The target is a terminase from a viral metagenome, possibly a single domain of the full protein. Its binding site is largely helical and mixes small and aliphatic residues with charged and polar ones. The binder is a nanobody of 126 residues, numbered sequentially along its chain.

Target sequence: MEDLILAKAGLGTIANSCQEEGMDTPEWVVDKLTLVSAEITNRNRADLQKRLRMLRAQEMADATPSERRRKRAQEIAELEKKLG

Starting nanobody: QVQLVESGGGLVQAGDSLRLSCAASGRLGDSVLIGWFRQALGKEREFVAVILWSEGVTYYTDSVKGRFTISRDNAKNTVYLQMNSLKPEDTAVYYCARNGPVLTLSVRNEEFYAYWGQGTQVTVSS

Structure prediction before any mutation:
Amino acid sequence: MEDLILAKAGLGTIANSCQEEGMDTPEWVVDKLTLVSAEITNRNRADLQKRLRMLRAQEMADATPSERRRKRAQEIAELEKKLG
Amino acid sequence: QVQLVESGGGLVQAGDSLRLSCAASGRLGDSVLIGWFRQALGKEREFVAVILWSEGVTYYTDSVKGRFTISRDNAKNTVYLQMNSLKPEDTAVYYCARNGPVLTLSVRNEEFYAYWGQGTQVTVSS
Repeated sequence: MEDLILAKAGLGTIANSCQEEGMDTPEWVVDKLTLVSAEITNRNRADLQKRLRMLRAQEMADATPSERRRKRAQEIAELEKKLG
Repeated sequence: QVQLVESGGGLVQAGDSLRLSCAASGRLGDSVLIGWFRQALGKEREFVAVILWSEGVTYYTDSVKGRFTISRDNAKNTVYLQMNSLKPEDTAVYYCARNGPVLTLSVRNEEFYAYWGQGTQVTVSS
């Protein structure tokens, strides 16, 4: 993830510089931004799905106080919204 | 024109929580990074966390992973640092920063960030 964040920021800086000078962004920069953005989305979605599965497993196994269940349900709802 | 303003610092006890805010002026685009750095007295400024504004994906230094959460609010043009389970070693001035036109090999490198806030003091007593 760190390297993908760096790549997106760097390629975006190049694209912004082109736009500020009234130039078209090179096609290879646009293509790389598209690929990097798609991979970031895929990894982030996979991480959220893994976290959601872990929280649901805890809820099914957990006989803990309702406070912890409420906090977990809130996180589940937020993750479902992000994955929507 | 980019301006960043930190707030929410203060004096707390070990184990407490605190939320810092970084309000940005101006447009935050698709490839903008907002990072948090901290500087303890007599030490070099160190990387804490970064968020990619467009997608909301995050990266943390190991010493804060699991305790700190960076997030954003698009409507308020604001980045937050939620600090839980605070320790005396978290005592520092916390700065938010935005990437500039200079390319680097790491998002942890201070040279990547051209726009800095004034800093907000966080003090954690034992």

All structures and binding effects described here, however plausible, are computed and not measured.

At the start, the nanobody's CDR1 lies against target Ile5, Lys8, Ala9 and Gly12. CDR2 spans target Met1, Glu2, Ile5, Lys8, Ile40 and Asn44, while CDR3 runs from Glu2 to Thr13. This design is the first lead, and all mutations are made in the nanobody.

The first trial is L33T/S106W. Binder Leu33, in CDR1, packs against target Ile5 and Ala9, and Ser106, in CDR3, hydrogen-bonds to target Glu2. With both mutations in place, binding is expected to decrease relative to the current lead, and the pair is set aside. No reliable bound structure emerges, so any explanation is an inference. Threonine may be too short and polar to replace leucine, or tryptophan too bulky for the serine's place.

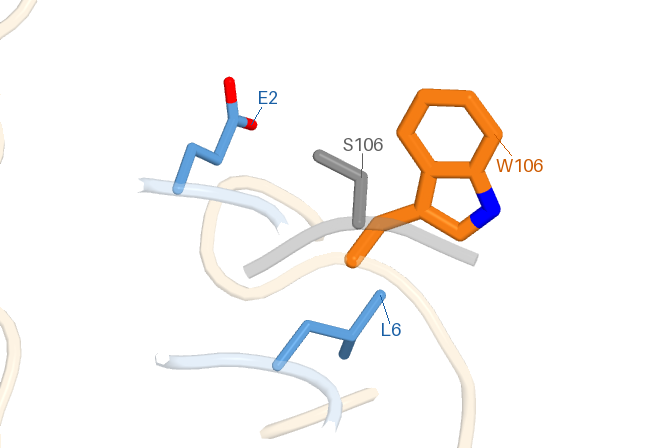
S106W laid onto the earlier pose near target Glu2 and Leu6, with the old side chain gray, the new one orange and target residues blue. The close-ups each come from a single predicted structure, whose polar contacts are dashed; the text goes by what most predictions agree on, which may be fewer bonds.

The second trial is S31G/Y59H. Ser31, in CDR1, rests on target Lys8 and Gly12 and hydrogen-bonds to the Lys8 backbone. Tyr59, in CDR2, packs against target Glu2 and hydrogen-bonds to it. The pair is predicted to enhance affinity and becomes the current lead. His59 keeps both interactions with Glu2, Gly31 only grazes Lys8, Ala9 and Gly12, and binder Asp30 now packs on Lys8. Removing the serine side chain may let CDR1 settle more comfortably against the helix, although the histidine could also account for the gain.

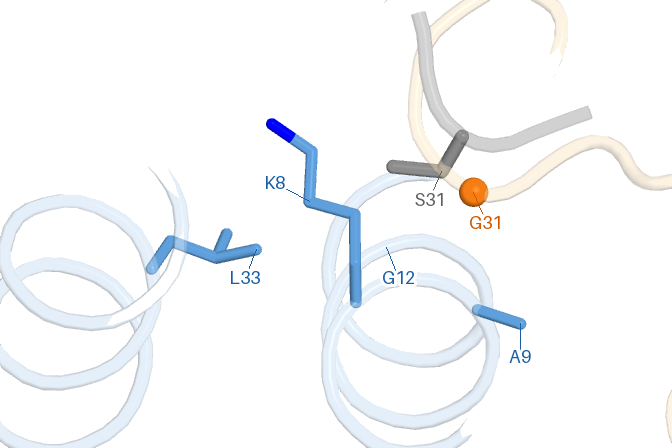
S31G beside target Lys8, Ala9, Gly12 and Leu33.

The third trial, G31K/L103V, replaces that glycine together with CDR3 Leu103, which lies on target Gly10. This variant is predicted to bind much less tightly than the current lead and is dropped. Its position on the target is uncertain. Lysine may crowd CDR1 and bring a positive charge near target Lys8, while valine may not reach the flat surface that Gly10 leaves on the helix.

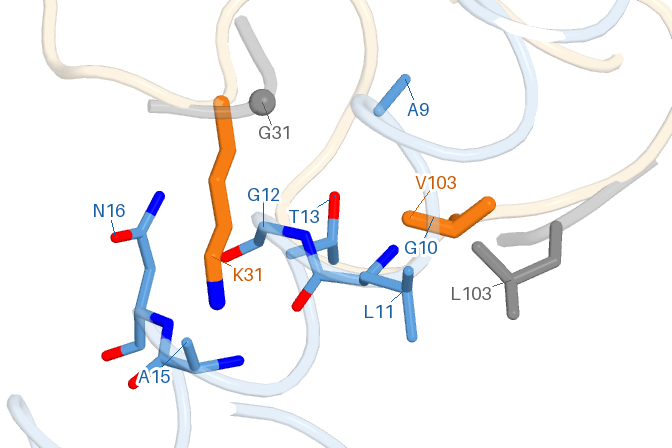
G31K/L103V laid onto the earlier pose along target Ala9 to Thr13, Ala15 and Asn16.

In the fourth trial, G100A/F112V, both mutations fall in CDR3. Gly100 brushes target Thr13, and Phe112 covers target Leu6 and Ala9. Binding is expected to fall sharply, so the lead stands. The complex cannot be modelled with confidence. Valine may be too short to reach Leu6, or alanine may disfavor a loop conformation open to glycine.

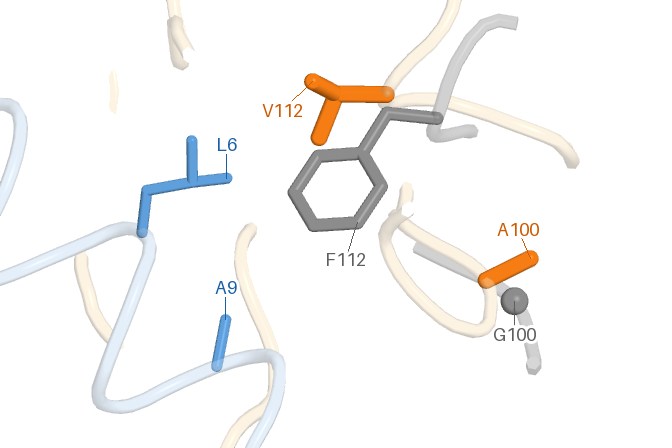
F112V/G100A with target Leu6 and Ala9.

The fifth trial is E55V/V107K. Glu55, in CDR2, forms a salt bridge with target Lys8 and leans on Ile40. Val107, in CDR3, packs against target Glu2, Ile5 and Leu6. The prediction classes this pair as strongly affinity-reducing, and it is discarded. There is no dependable structure to inspect, but each mutation reverses the character of a contact. Valine offers Lys8 no polar partner, and lysine puts a charge against two hydrophobic side chains.

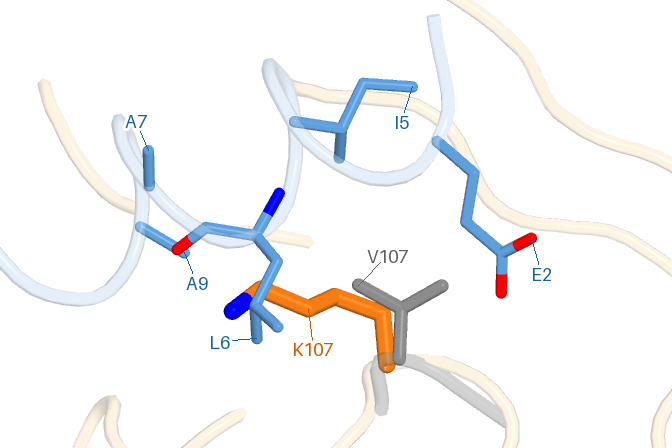
V107K laid onto the earlier pose near target Glu2, Ile5, Leu6 and Ala9.

The sixth trial, N99S/S106L, alters two light CDR3 contacts, those of Asn99 with target Ala9 and Thr13 and of Ser106 with target Glu2 and Leu6. The variant is predicted to bind far more weakly than the current lead, which is retained. No clear binding mode appears, and the slight original contacts do not explain the loss. Position 106 may favor a small polar residue, or Asn99 may help shape the loop.

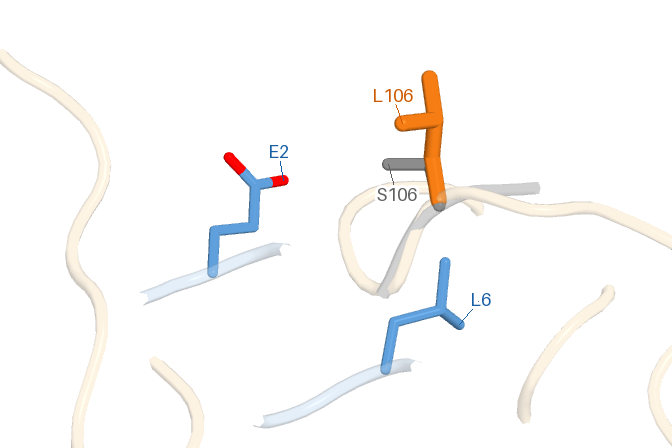
S106L laid onto the earlier pose beside target Glu2 and Leu6.

The seventh trial is V57L/L103T. Val57, in CDR2, nestles among target Met1, Ile5, Ile40 and Asn44, and Leu103 lies on target Gly10. A large decrease in binding is expected, and neither mutation is kept. The nanobody has no well-defined placement. Leucine preserves hydrophobicity at 57 but may overfill a recess suited to valine. Threonine at 103, like valine before it, may fall short of the helix.

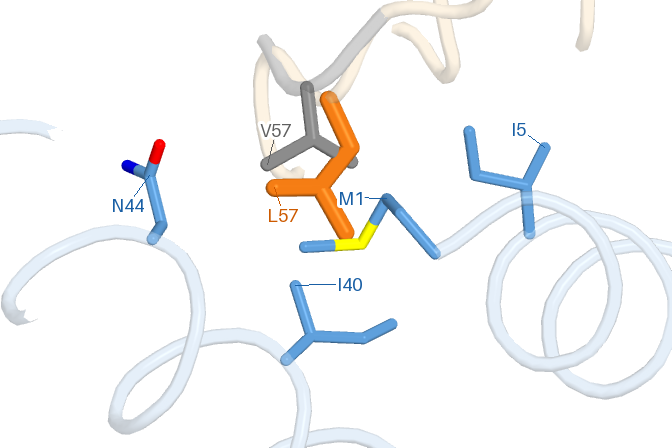
V57L laid onto the earlier pose among target Met1, Ile5, Ile40 and Asn44.

The eighth trial, L33E/P101S, changes binder Leu33, on target Ile5 and Ala9, and CDR3 Pro101, which skims target Thr13. The pair is predicted to reduce affinity severely and is left behind. Without a trustworthy structure, a likely cause is the cost of placing a carboxylate on a nonpolar patch, consistent with the earlier loss involving threonine at 33. Removing the proline may also loosen CDR3.

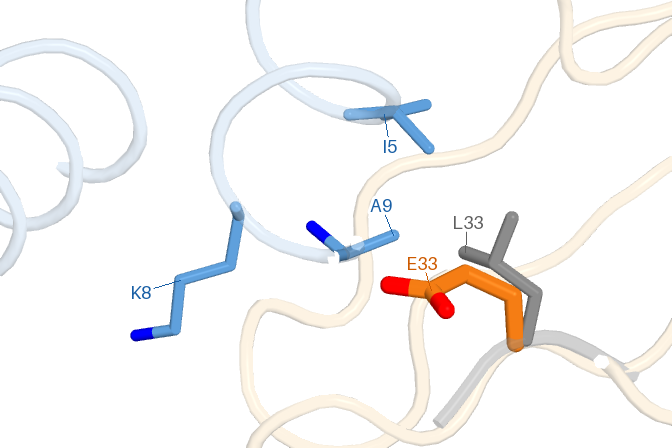
L33E laid onto the earlier pose near target Ile5, Lys8 and Ala9.

The ninth trial is S54D/N99H. Ser54, in CDR2, lightly touches target Lys8, and Asn99 lies at the fringe of target Ala9 and Thr13. This variant is expected to bind much less tightly, leaving the current lead in place. Its bound arrangement is unresolved. Aspartate near a lysine is chemically reasonable, so suspicion falls on the histidine ring within CDR3, although this trial cannot separate the two.

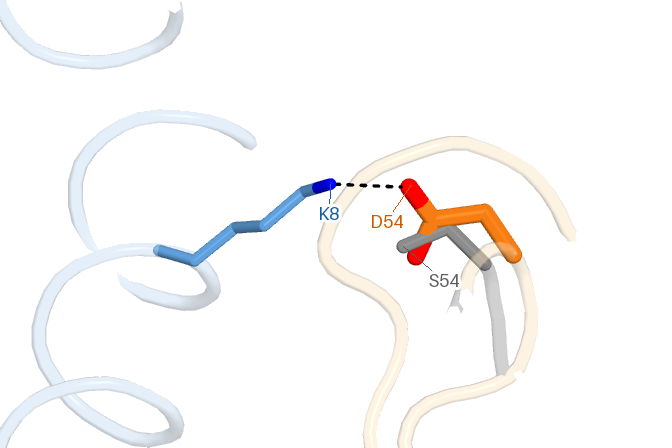
S54D beside target Lys8.

The tenth trial, G31L/G100A, gives side chains to two glycines, Gly31 near target Lys8, Ala9 and Gly12, and Gly100 near target Thr13. Predicted binding drops steeply, and both glycines stay. No convincing complex is obtained. Either position may lack room for the added atoms. G100A has now appeared in two unfavorable pairs, which is suggestive but does not isolate its effect.

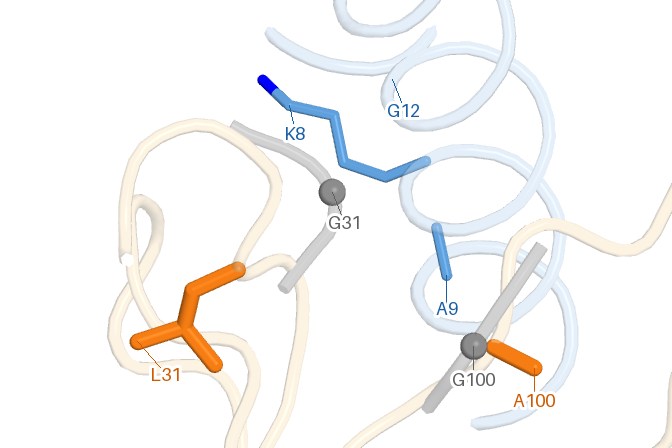
G31L/G100A laid onto the earlier pose near target Lys8, Ala9 and Gly12.

The eleventh trial is G31D/E55Y. Gly31 sits by target Lys8, Ala9 and Gly12, while Glu55 pairs with Lys8 and contacts target Ile40. The combination is predicted to be strongly affinity-reducing and is not adopted. The fit to the target is again uncertain. Aspartate could attract Lys8 but may have no room at 31, and a rigid tyrosine ring may be unable to follow the path of the flexible glutamate.

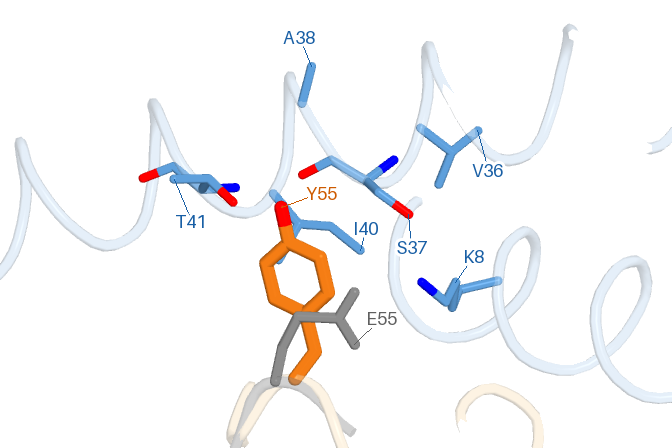
E55Y laid onto the earlier pose near target Lys8, Ser37, Ile40 and Thr41.

The twelfth trial, L52I/L105I, swaps two leucines for their isomer. Leu52, in CDR2, packs on target Lys8, and Leu105, in CDR3, grazes target Leu6. The variant is predicted to bind less tightly than the current lead and is passed over. Its contacts cannot be assigned reliably. Since size and hydrophobicity are unchanged, shape is the probable cause: isoleucine branches closer to the backbone and may disturb either loop.

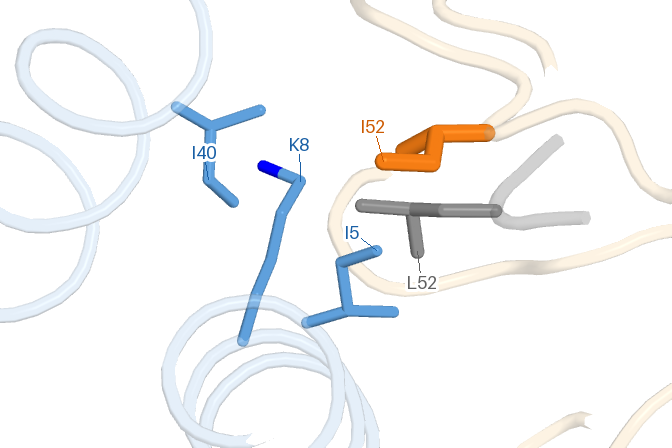
L52I with target Ile5, Lys8 and Ile40.

The thirteenth trial is D30I/S54D. Asp30, in CDR1, packs on target Lys8 and hydrogen-bonds through its backbone to target Asn16, while Ser54 only brushes Lys8. Binding is expected to increase, and this variant becomes the current lead. Asp54 forms a salt bridge with Lys8, and Glu55 now also packs against that lysine. Ile30 keeps the backbone hydrogen bond but no longer packs on Lys8, and binder Leu33 loses its packing on target Ile5. An acid seems better placed at 54 than at 30, though the two mutations share the credit. The result also strengthens the suspicion that N99H caused the loss in the ninth trial.

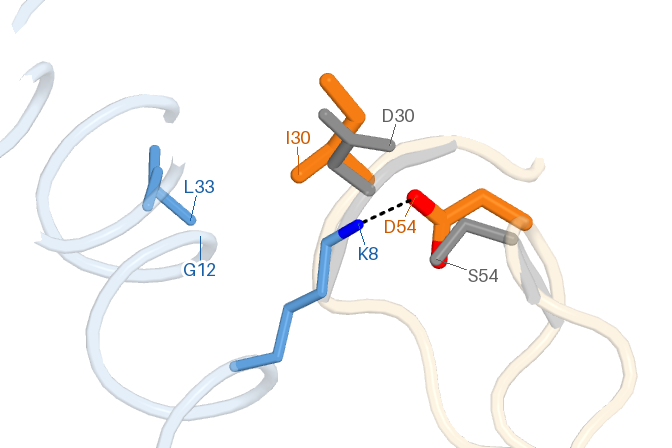
D30I/S54D with target Lys8, Gly12 and Leu33.

The fourteenth trial, I30M/G31S, changes adjacent CDR1 residues. Ile30 makes its backbone bond to target Asn16, and Gly31 skims target Lys8, Ala9, Gly12 and Thr13. The pair is predicted to lower affinity greatly and is dropped. No credible binding mode is found. Serine was accommodated at 31 in the starting design, so it may fit poorly only in the remodelled loop, or flexible methionine may support that loop less well than isoleucine.

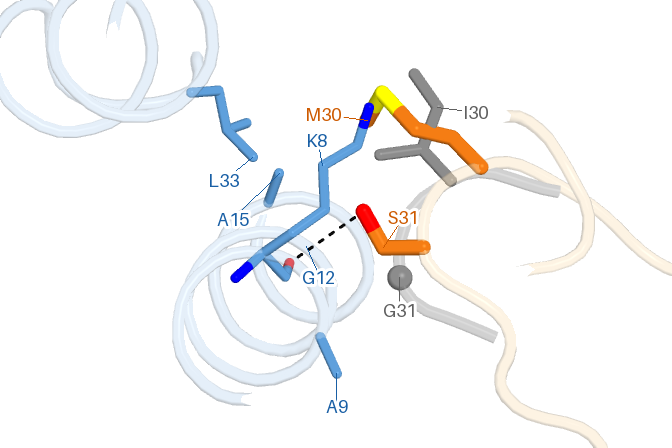
G31S/I30M near target Lys8, Ala9, Gly12, Ala15 and Leu33.

The fifteenth trial is G31D/L105W. Gly31 has the same light contacts, and Leu105 sits at the edge of target Leu6. This variant is predicted to bind far less tightly, so the current lead is unchanged. The structure is too uncertain to show why. Tryptophan may be too large at 105, but every replacement of Gly31 has accompanied a large loss, suggesting that space there is scarce.

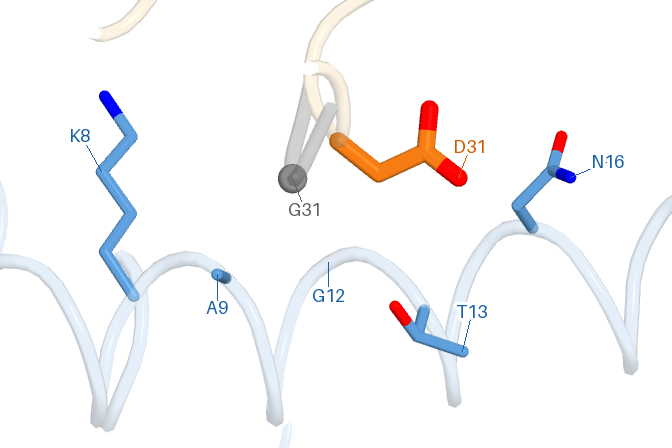
G31D beside target Lys8, Ala9, Gly12, Thr13 and Asn16.

The sixteenth trial is E55Q/F112L. Glu55 packs on target Lys8 and Ile40 and forms a salt bridge with Lys8, while Phe112 covers target Leu6 and Ala9. Binding is expected to rise, and the variant takes over as the current lead. Gln55 hydrogen-bonds to target Lys8, Thr41 and the backbone of Ser37, and packs on Ser37 and Ile40. Leu112 only grazes Leu6, but binder Leu33 regains its packing on Ile5. An amide can both donate and accept hydrogen bonds, so with Asp54 already pairing with Lys8, glutamine may be more useful than a second acid. A contribution from F112L cannot be excluded.

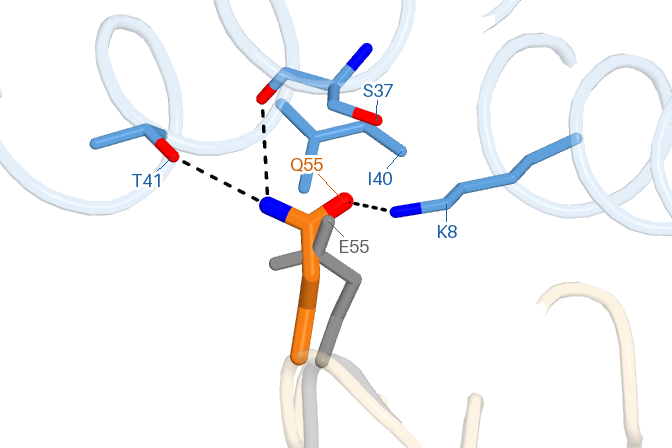
E55Q with target Lys8, Ser37, Ile40 and Thr41.

The seventeenth trial, Q55N/N99Y, changes the glutamine that links target Lys8, Ser37, Ile40 and Thr41, along with Asn99, which lightly touches target Ala9 and Thr13. The pair is predicted to be strongly affinity-reducing and is not carried forward. No firm model of the complex results. Asparagine keeps the amide but is one methylene shorter and may miss its partners. Tyrosine may also disrupt CDR3, since all three replacements of Asn99 have accompanied large losses.

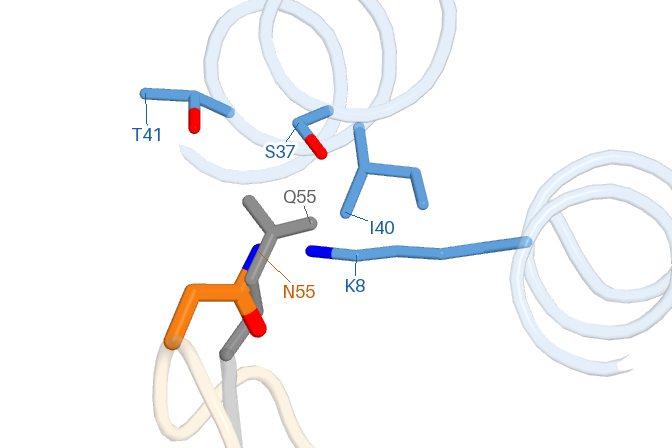
Q55N with target Lys8, Ser37, Ile40 and Thr41.

The best design overall is that of the sixteenth trial, carrying D30I/S31G/S54D/E55Q/Y59H/F112L. Its interface is modelled with confidence, and it is predicted to bind far better than the starting nanobody. In this model, binder Ile30 packs against target Leu33.

Final nanobody: QVQLVESGGGLVQAGDSLRLSCAASGRLGIGVLIGWFRQALGKEREFVAVILWDQGVTHYTDSVKGRFTISRDNAKNTVYLQMNSLKPEDTAVYYCARNGPVLTLSVRNEELYAYWGQGTQVTVSS

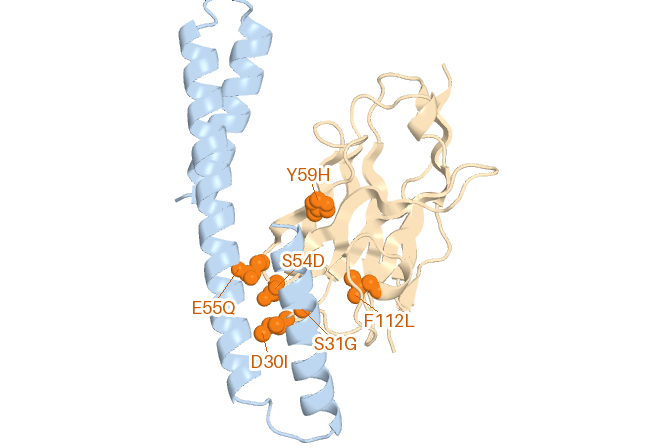
The whole final complex, with the target pale blue, the binder pale orange and the side chains that differ from the start as orange spheres.

The predictions favor a binder that meets two charged target residues with polar partners and covers the surface around them with well-fitted aliphatic side chains. Target Lys8 takes an acid at binder position 54, a leucine at 52 and a long amide at 55, which also reaches target Ser37, Ile40 and Thr41. Target Glu2 takes a hydrogen bond from His59 and a salt bridge from Arg108. The nonpolar contacts come from binder Ile30 on target Leu33, binder Leu33 on Ile5 and Ala9, Val57 among Met1, Ile5, Ile40 and Asn44, Leu103 on Gly10 and Thr13, and Val107 on Glu2 and Leu6.

Because every trial pairs two mutations, the cautions for individual positions remain inferences. The predictions favor keeping glycine at 31 and 100 and asparagine at 99. They argue against polar or charged residues at 33 and 107, shorter side chains at 55 and 103, and added bulk at 57, 105 and 106. Even conservative substitutions accompany predicted losses, so this target appears to select for the length and branching of a side chain as well as its chemistry.